Substitutions in a minibinder against an S24/S26 peptidase domain

The site on this target, a Peptidase S24/S26A/S26B/S26C domain-containing protein from Hyphomicrobiales, posed a mixed chemical problem. It presented backbone groups available for hydrogen bonding, hydrophobic side chains to be covered, and acidic and basic residues lying close together. The binder, an 86-residue miniprotein, had to accommodate all of these on one small fold.

Target sequence: MPKGLNKQRMYSPDPPDPRFPGPAQFDLIVEGSSLDKFAREGARLRCIDVDLNNAEILNGDVVVIERCKGGEIELLGKRALRQGEALELWSESTNDFWREPVIRYDRLESRREDLRIIAKILYAY

Starting binder sequence: MPDDVRKVRVRGSRGAIYEVTLVDDVLTIRKTDADGDVETLELEIDESQVPHIEFPDGAELLVRVLRLSPNRIRVSVYADNEIRIR

Predicted starting complex, target first:
């Protein structure tokens, strides 16, 4: 349990998984089929915060995308493929509902307020 | 959006309102449920933590505290269904 937490349960990893660099880790839950090539619905995803850990996105990483529109937040999982200085973000789903055009994530173009990579997914469990 | 965001107010899918404030290293979370009952939690955090809190009624909150520079801090709050990947 984190220090100072007296009345509620804390589910974030403490201590973080030591096999991975980056102490700022957290879990997300898969709800649905958008990542079904990677993880089943209901699976927990061990994530590392890319900002807090200054983590580099490497070719083949699975990442968490924060999409904010109209004050609503949606978290999506995508496979990142390195194309020089840019990344292509691909769906990891067998479900055609999630089929969408490849999202190109360039640092200059991705300074839009509505889309950010916030984490790398290390594994599902 | 400004990079220095130390106070965030969000509505959860169960109708609760969360006011999350960071002062120094102490995160204060005020949860006001739909009936108006208030619960306050204080949590001392460091850069290695990303708090995920489950309240007795089953409501959930995930908080990311980004220290972009000593004077530029961004608190991001995800409530209930916002911690799910679709």
């Amino acid at each position: 349990m984190p220090k100072g937490l007296n009345k509620q349960r804390m589910y974030s990893p403490d201590p973080p998984d030591p096999r991975f660099p980056g102490p700022a880790q957290f879990d997300l839950i898969v709800e649905g089929s958008s990542l079904d090539k990677f993880a089943r619905e209901g699976a927990r995803l061990r994530c590392i915060d890319v900002d807090l850990n200054n983590a580099e996105i490497l070719n083949g990483d699975v990442v968490v995308i924060e999409r904010c529109k109209g004050g609503e937040i949606e978290l999506l999982g995508k496979r990142a493929l390195r194309q020089g200085e840019a990344l292509e973000l691909w769906s990891e789903s067998t479900n055609d509902f999630w089929r969408e055009p490849v999202i190109r994530y360039d640092r200059l173009e991705s300074r839009r307020e509505d889309l950010r990579i916030i984490a790398k997914i290390l594994y599902a469990y | 959006m400004p990079d220095d965001v130390r106070k965030v107010r969000v509505r959860g899918s169960r109708g609760a309102i969360y006011e999350v404030t960071l002062v120094d290293d102490v995160l204060t979370i005020r949860k006001t449920d739909a009936d108006g009952d208030v619960e306050t939690l204080e949590l001392e955090i460091d850069e290695s933590q990303v708090p995920h809190i489950e309240f007795p009624d089953g409501a959930e909150l995930l908080v990311r505290v980004l220290r972009l520079s000593p004077n530029r801090i961004r608190v991001s709050v995800y409530a209930d269904n916002e911690i799910r990947i679709r």

All structures and binding changes described here were computed rather than measured. Each candidate was made from the best design so far, called the reference, and compared with it.

1. The S48P variant was predicted to bind about as tightly as the starting design, which remained the reference. Ser48, in a binder loop, had rested against target Pro23, whereas the proline lay against target Leu52. Binder Val50 also gained contact with target Asp49. The loop seemed to have traded one small contact for others of similar worth.

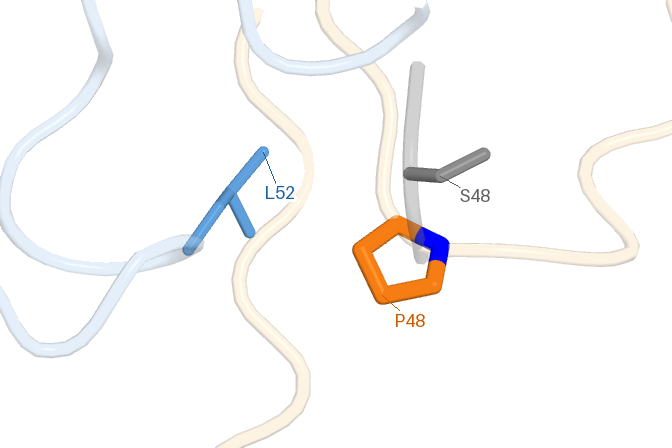
S48P near target Leu52, with the old binder laid onto the new pose, the old side chain in gray, the new one in orange and the target in blue. Each close-up shows one of several predicted models, with close polar atoms joined by dashes; the text follows the consensus of the predictions, so the two can differ.

2. Following L66Y, the modelled complex was less stable, and leucine stayed. On binder strand 6, Leu66 had touched target Asp51 and Leu52. Tyrosine kept both contacts and added a hydrogen bond to the Asp51 backbone, but elsewhere binder Glu54 lost its salt bridge to target Arg9. The local gain may have come at the expense of the wider fit.

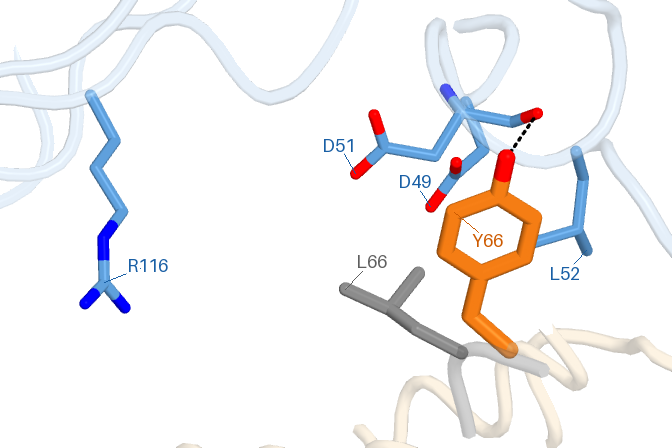
L66Y with target Asp49, Asp51, Leu52 and Arg116.

3. With E44D, predicted binding was much like that of the reference, and the substitution was not kept. Neither glutamate nor aspartate at this strand 4 position held a steady contact with the target, which probably explained the tolerance. Binder Leu41 lost its contact with target Gln8 at no evident cost.

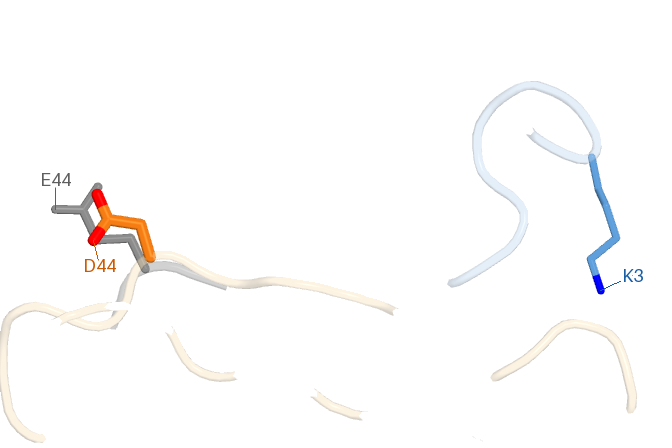
E44D with target Lys3.

4. H52F, when placed in the reference, shifted predicted binding very unfavorably and was discarded. His52, on binder strand 5, had paired its backbone with that of target Tyr11 and also packed against that residue. With phenylalanine, the binder could not be placed reliably. The larger, wholly nonpolar ring may have fitted poorly beside the strand pairing, although no dependable contacts were available to confirm this.

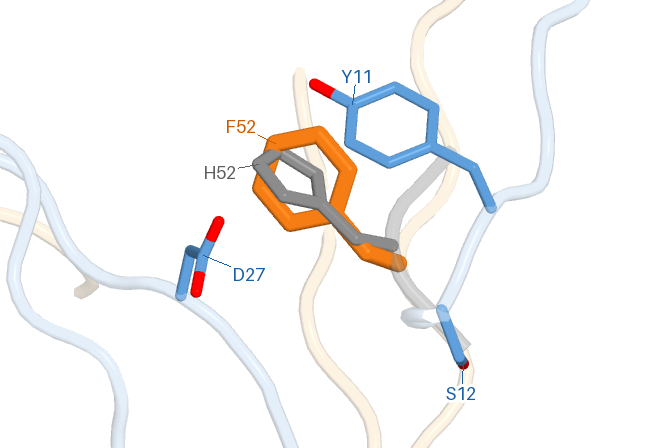
H52F with target Tyr11, Ser12 and Asp27.

5. The Y78L+R84Q variant was dropped, as its predicted binding was far worse. Tyr78, on binder strand 7, had hydrogen-bonded to target Glu66 while lying against Glu66, Ile73 and Leu75. Arg84, in the binder's C-terminal tail, had touched target Ile29 and Glu31. No reliable complex emerged. Leucine lacks the ring and hydroxyl that suit such a partly polar patch, but the loss could not be assigned to either substitution alone.

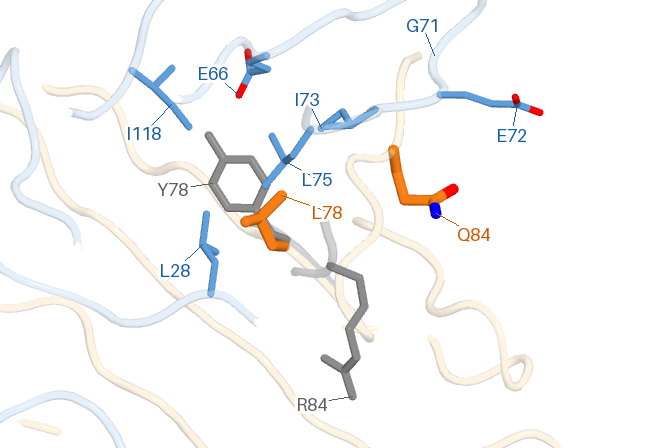
Y78L+R84Q laid onto the earlier design's pose, with target residues including Leu28, Glu66, Ile73 and Leu75.

6. The I83L variant was predicted to bind more tightly and became the reference. In the binder's tail, Ile83 had made a backbone hydrogen bond with target Ile29, whereas leucine only grazed target Leu28 and Ile29. Binder Arg86 gained a backbone hydrogen bond with target Leu75, while binder His52 lost its contacts with target Tyr11. Moving the side-chain branch away from the backbone may have let the tail settle better, though these mixed changes did not clearly explain the gain.

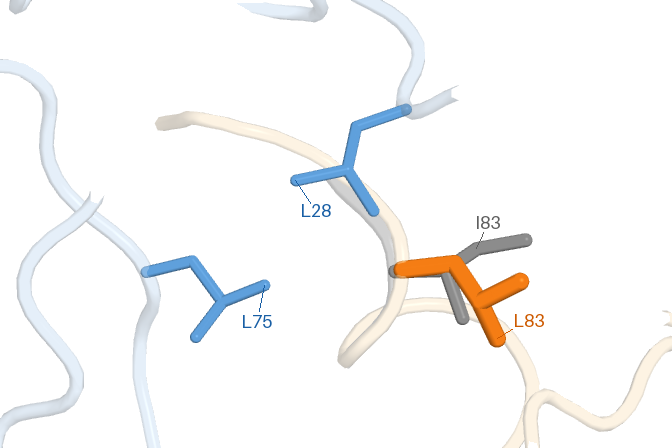
I83L with target Leu28 and Leu75.

7. Following R86Y, the complex was predicted to be far less stable, so arginine stayed. This last binder residue had formed backbone hydrogen bonds with target Ser33, Ser34 and Leu75, a salt bridge with Glu74, and a contact with Trp98. The tyrosine variant had no well-defined placement. A neutral, rigid ring could not supply the salt bridge and may also have disturbed the backbone bonds.

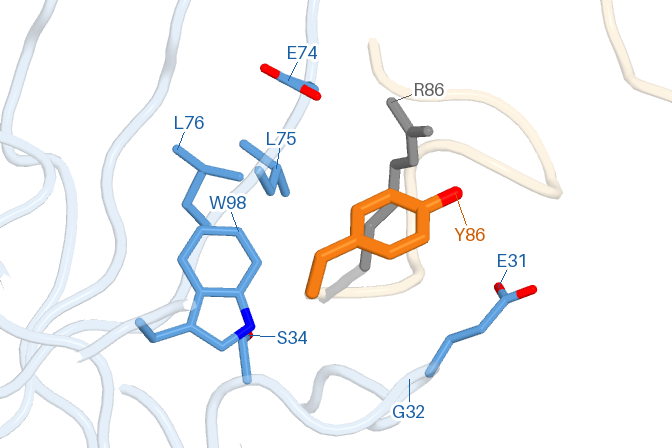
R86Y with target residues including Glu31, Ser34, Glu74, Leu75 and Trp98.

8. With I85V, modelled binding was tighter, and the substitution joined I83L in the reference. Binder Ile85 had sat among target Leu28, Leu45, Val64, Leu75 and Leu76, with its backbone bonded to Ile29 and Glu31. Valine retained all of this except the Val64 contact, and binder Arg86 gained a backbone hydrogen bond with target Gly77. A side chain shorter by one carbon plausibly let the tail lie closer while still covering the hydrophobic pocket.

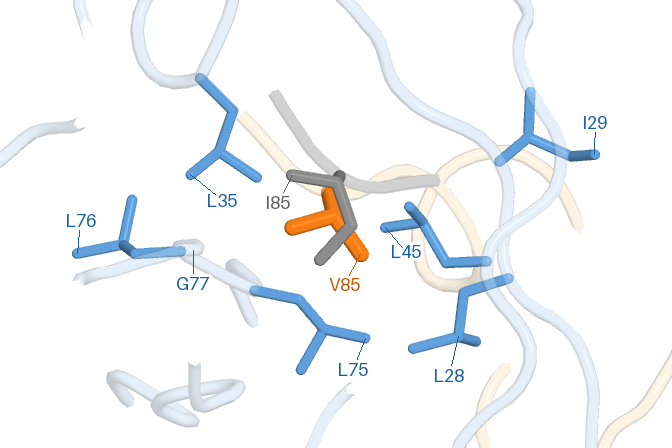
I85V with target residues including Leu28, Leu45, Leu75, Leu76 and Gly77.

9. I53V, when placed in the reference, left predicted binding about where it was and was not adopted. On binder strand 5, isoleucine had only brushed target Gln8, Arg9 and Met10, and valine still brushed the latter two. Both are hydrophobic, beta-branched residues that favor strands, so the exchange probably altered little.

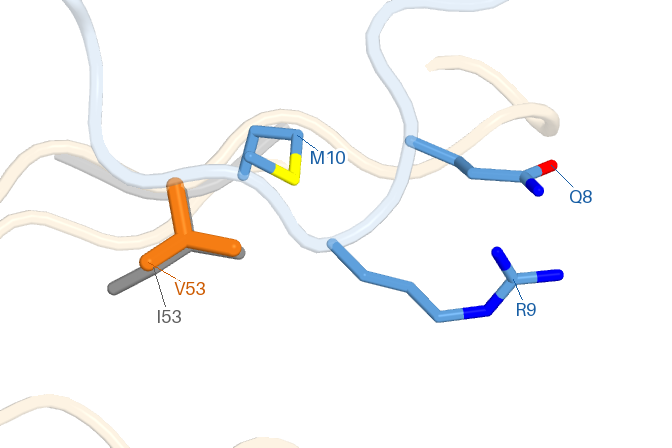
I53V with target Gln8, Arg9 and Met10.

10. The A59G variant brought no clear predicted gain or loss, and the reference stood. Position 59, on binder strand 6, had no persistent target contact as either residue. Glycine can loosen a strand, but any such effect was not apparent at this interface.

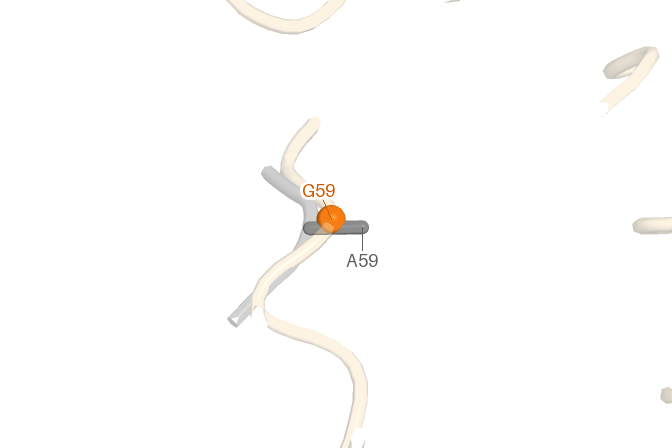
A59G, with no target residue close enough to be drawn.

11. The S48P+R67E variant was predicted to bind more tightly, and both substitutions were carried forward. Loop residue 48 left target Pro23 and, as proline, lightly touched Leu52. Binder Gln49 now rested on Pro23, while binder Val50 formed a backbone hydrogen bond with it and exchanged contact with target Ala24 for Asp49. Binder Leu66 drew back from target Asp51 and Leu52. Residue 67, on strand 6, had no steady target contact before or after. S48P alone had been neutral in an earlier reference, so the gain may have depended on Glu67, on the altered tail, or on both.

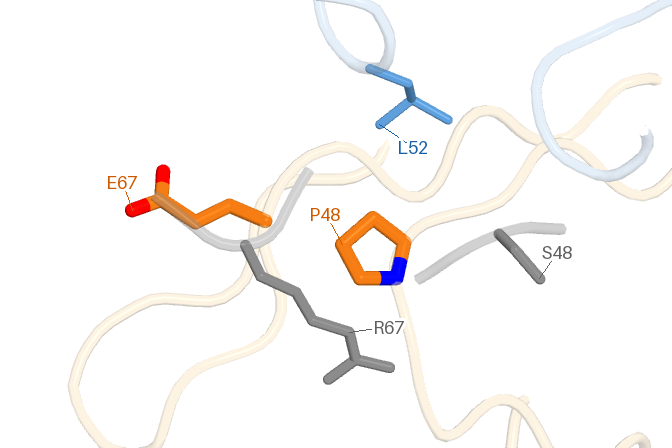
S48P+R67E with target Leu52, the old binder laid onto the new pose.

12. Following L83Y, the computed complex was less stable, and leucine was retained. By now binder Leu83 was seated against target Leu28, whereas tyrosine only skimmed target Tyr11, Leu28 and Ile29. New contacts from binder Leu43, Ile45 and His52 to target Asn6, Met10 and Phe26, respectively, did not compensate. This tail position appeared to suit leucine better than either a bulky ring or the original isoleucine.

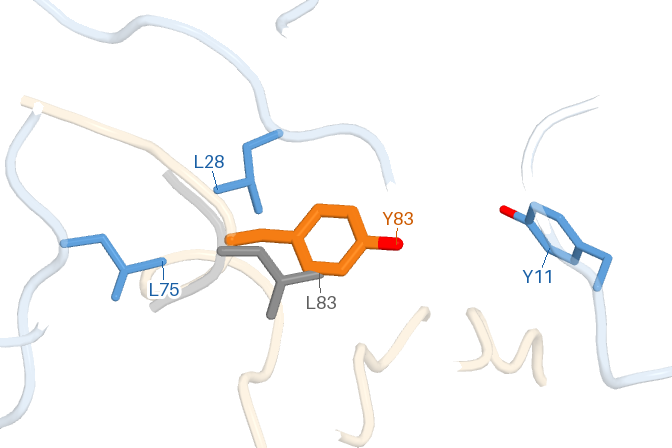
L83Y with target Tyr11, Leu28 and Leu75.

13. With R64E+L66A, predicted binding was far looser, and the pair was rejected. On binder strand 6, Arg64 had formed salt bridges with target Asp49 and Asp51 and touched Ile118, despite the nearby positive charge of target Arg116. Leu66 had made only glancing contacts in the same area. The variant gave no trustworthy arrangement. Repulsion between glutamate and the aspartates was a plausible cause, but this candidate alone could not separate the substitutions.

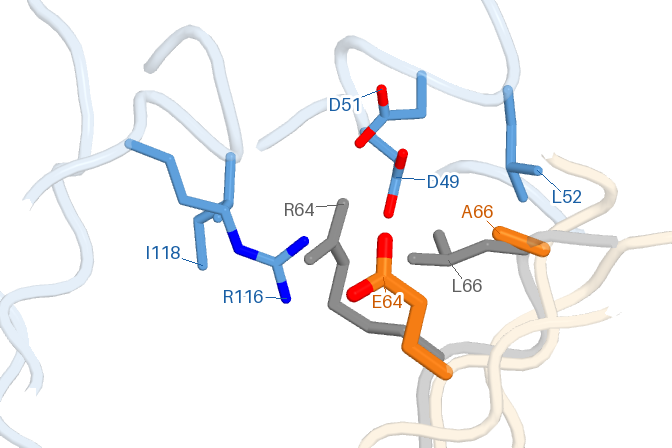
R64E+L66A laid onto the earlier design's pose, with target Asp49, Asp51, Leu52, Arg116 and Ile118.

14. R64T+L66N, when placed in the reference, shifted predicted binding sharply for the worse and was set aside. Binder Thr64 scarcely reached target Asp49 and Leu52, binder Asn66 lay against Leu52, and the binder moved on the target. Here the salt bridges disappeared without any added negative charge. This suggested that losing the attraction was itself costly, although Asn66 may have contributed.

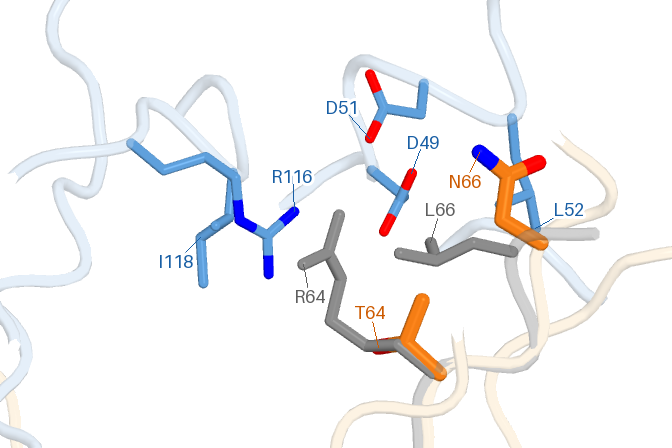
R64T+L66N with target Asp49, Asp51, Leu52, Arg116 and Ile118.

15. The I53Q variant was dropped, with far weaker predicted binding. Ile53 had only lightly touched target Arg9 and Met10, and glutamine made no lasting contact. Yet the binder shifted, its His52 and Glu54 lost their backbone hydrogen bonds with target Tyr11 and Arg9, and its Leu43 left target Met10. Since valine had been tolerated, a beta-branched hydrophobic residue here probably helped hold strand 5 in position for pairing.

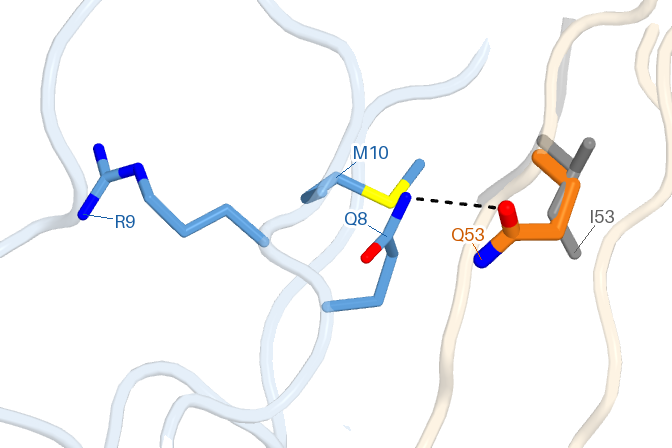
I53Q with target Gln8, Arg9 and Met10.

16. The L66A variant was predicted to bind less tightly and was not kept. Alanine touched target Asp51 in place of leucine's faint contacts. Binder Ile53 gained contact with target Gln8 and Met10, and binder Glu54 formed a salt bridge with target Arg9, so the contacts did not explain the decline. The loss was smaller than with R64E+L66A in the same reference, which implicated R64E in the additional damage.

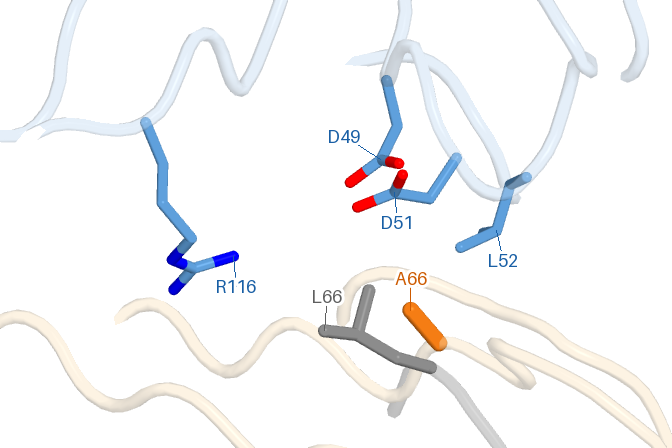
L66A with target Asp49, Asp51, Leu52 and Arg116.

17. Following H52I+P56D, the modelled complex was about equally stable, and the reference was unchanged. Binder Ile52 preserved the backbone hydrogen bond with target Tyr11. In the adjoining loop, where Pro56 had made no steady contact, aspartate formed a salt bridge with target Arg9. Binder Ile45 also reached target Met10, and binder Val50 reached target Ala24 and Gln25. Histidine was thus replaceable in this pairing, despite the result with phenylalanine, although opposing effects of the two substitutions may have cancelled.

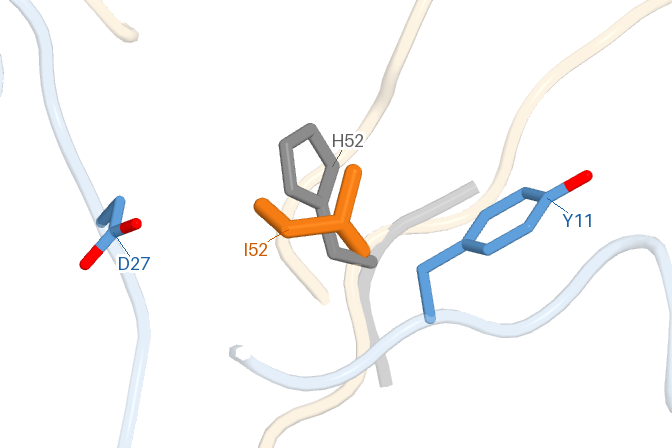
H52I with target Tyr11 and Asp27.

18. With F55Q+E82D, predicted binding was much looser, and neither substitution was kept. Position 55, on binder strand 5, had no steady target contact in either form. In the tail, Glu82 had rested on target Ile73, while the shorter aspartate only grazed Ile73 and Leu75. The binder changed position, and its Ser76 lost a hydrogen bond to target Arg116. Lost support from Phe55 within the binder, reduced reach at position 82, or both could have been responsible.

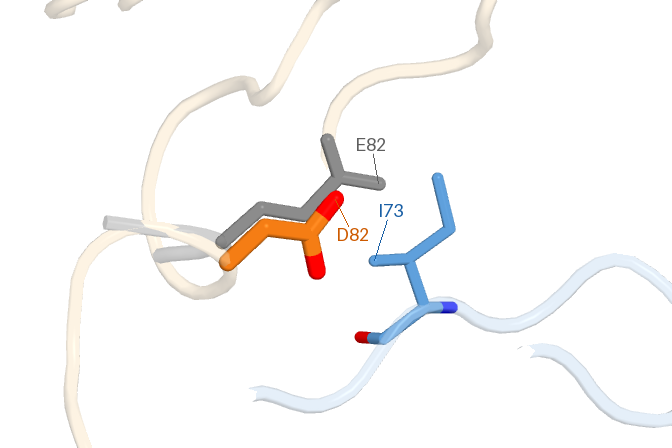
E82D with target Ile73.

The best design was candidate 11, which carried S48P+R67E+I83L+I85V and was predicted to bind far better than the starting design, with a confidently modelled interface.

Final binder sequence: MPDDVRKVRVRGSRGAIYEVTLVDDVLTIRKTDADGDVETLELEIDEPQVPHIEFPDGAELLVRVLELSPNRIRVSVYADNELRVR

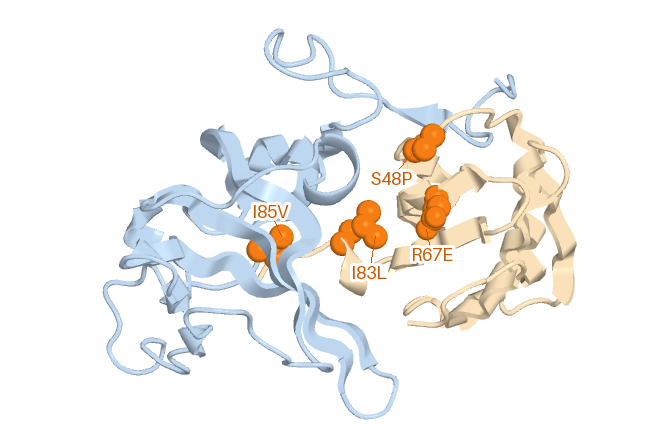
The whole final complex, with the target in pale blue, the binder in pale orange and the side chains that differ from the start as orange spheres.

Taken together, the predictions favored a binder whose tail paired its backbone with target Ile29, Glu31, Leu75 and Gly77 while covering the hydrophobic surface around Leu28. Leucine was the preferred side chain at binder position 83, valine at 85 and arginine at 86. A second pairing joined binder positions 52 and 54 to target Tyr11 and Arg9, and fared best with isoleucine or valine between them at 53.

Elsewhere, the predictions favored a long, positive side chain at binder position 64, facing target Asp49 and Asp51, and leucine at 66. Binder Pro48 and Glu67 were favored as a pair, with the loop at 49 and 50 lying against target Pro23. Binder Tyr78, set against target Glu66, Ile73 and Leu75, seemed worth preserving, as did binder Phe55, Glu82 and Arg84, although these were changed only in pairs.

The predictions argued against phenylalanine at binder position 52, glutamine at 53, an acidic residue at 64, alanine at 66, and tyrosine at 66, 83 or 86. They also favored judging a substitution by the whole interface, since added contacts did not ensure a gain and a residue that hardly touched the target could still matter greatly.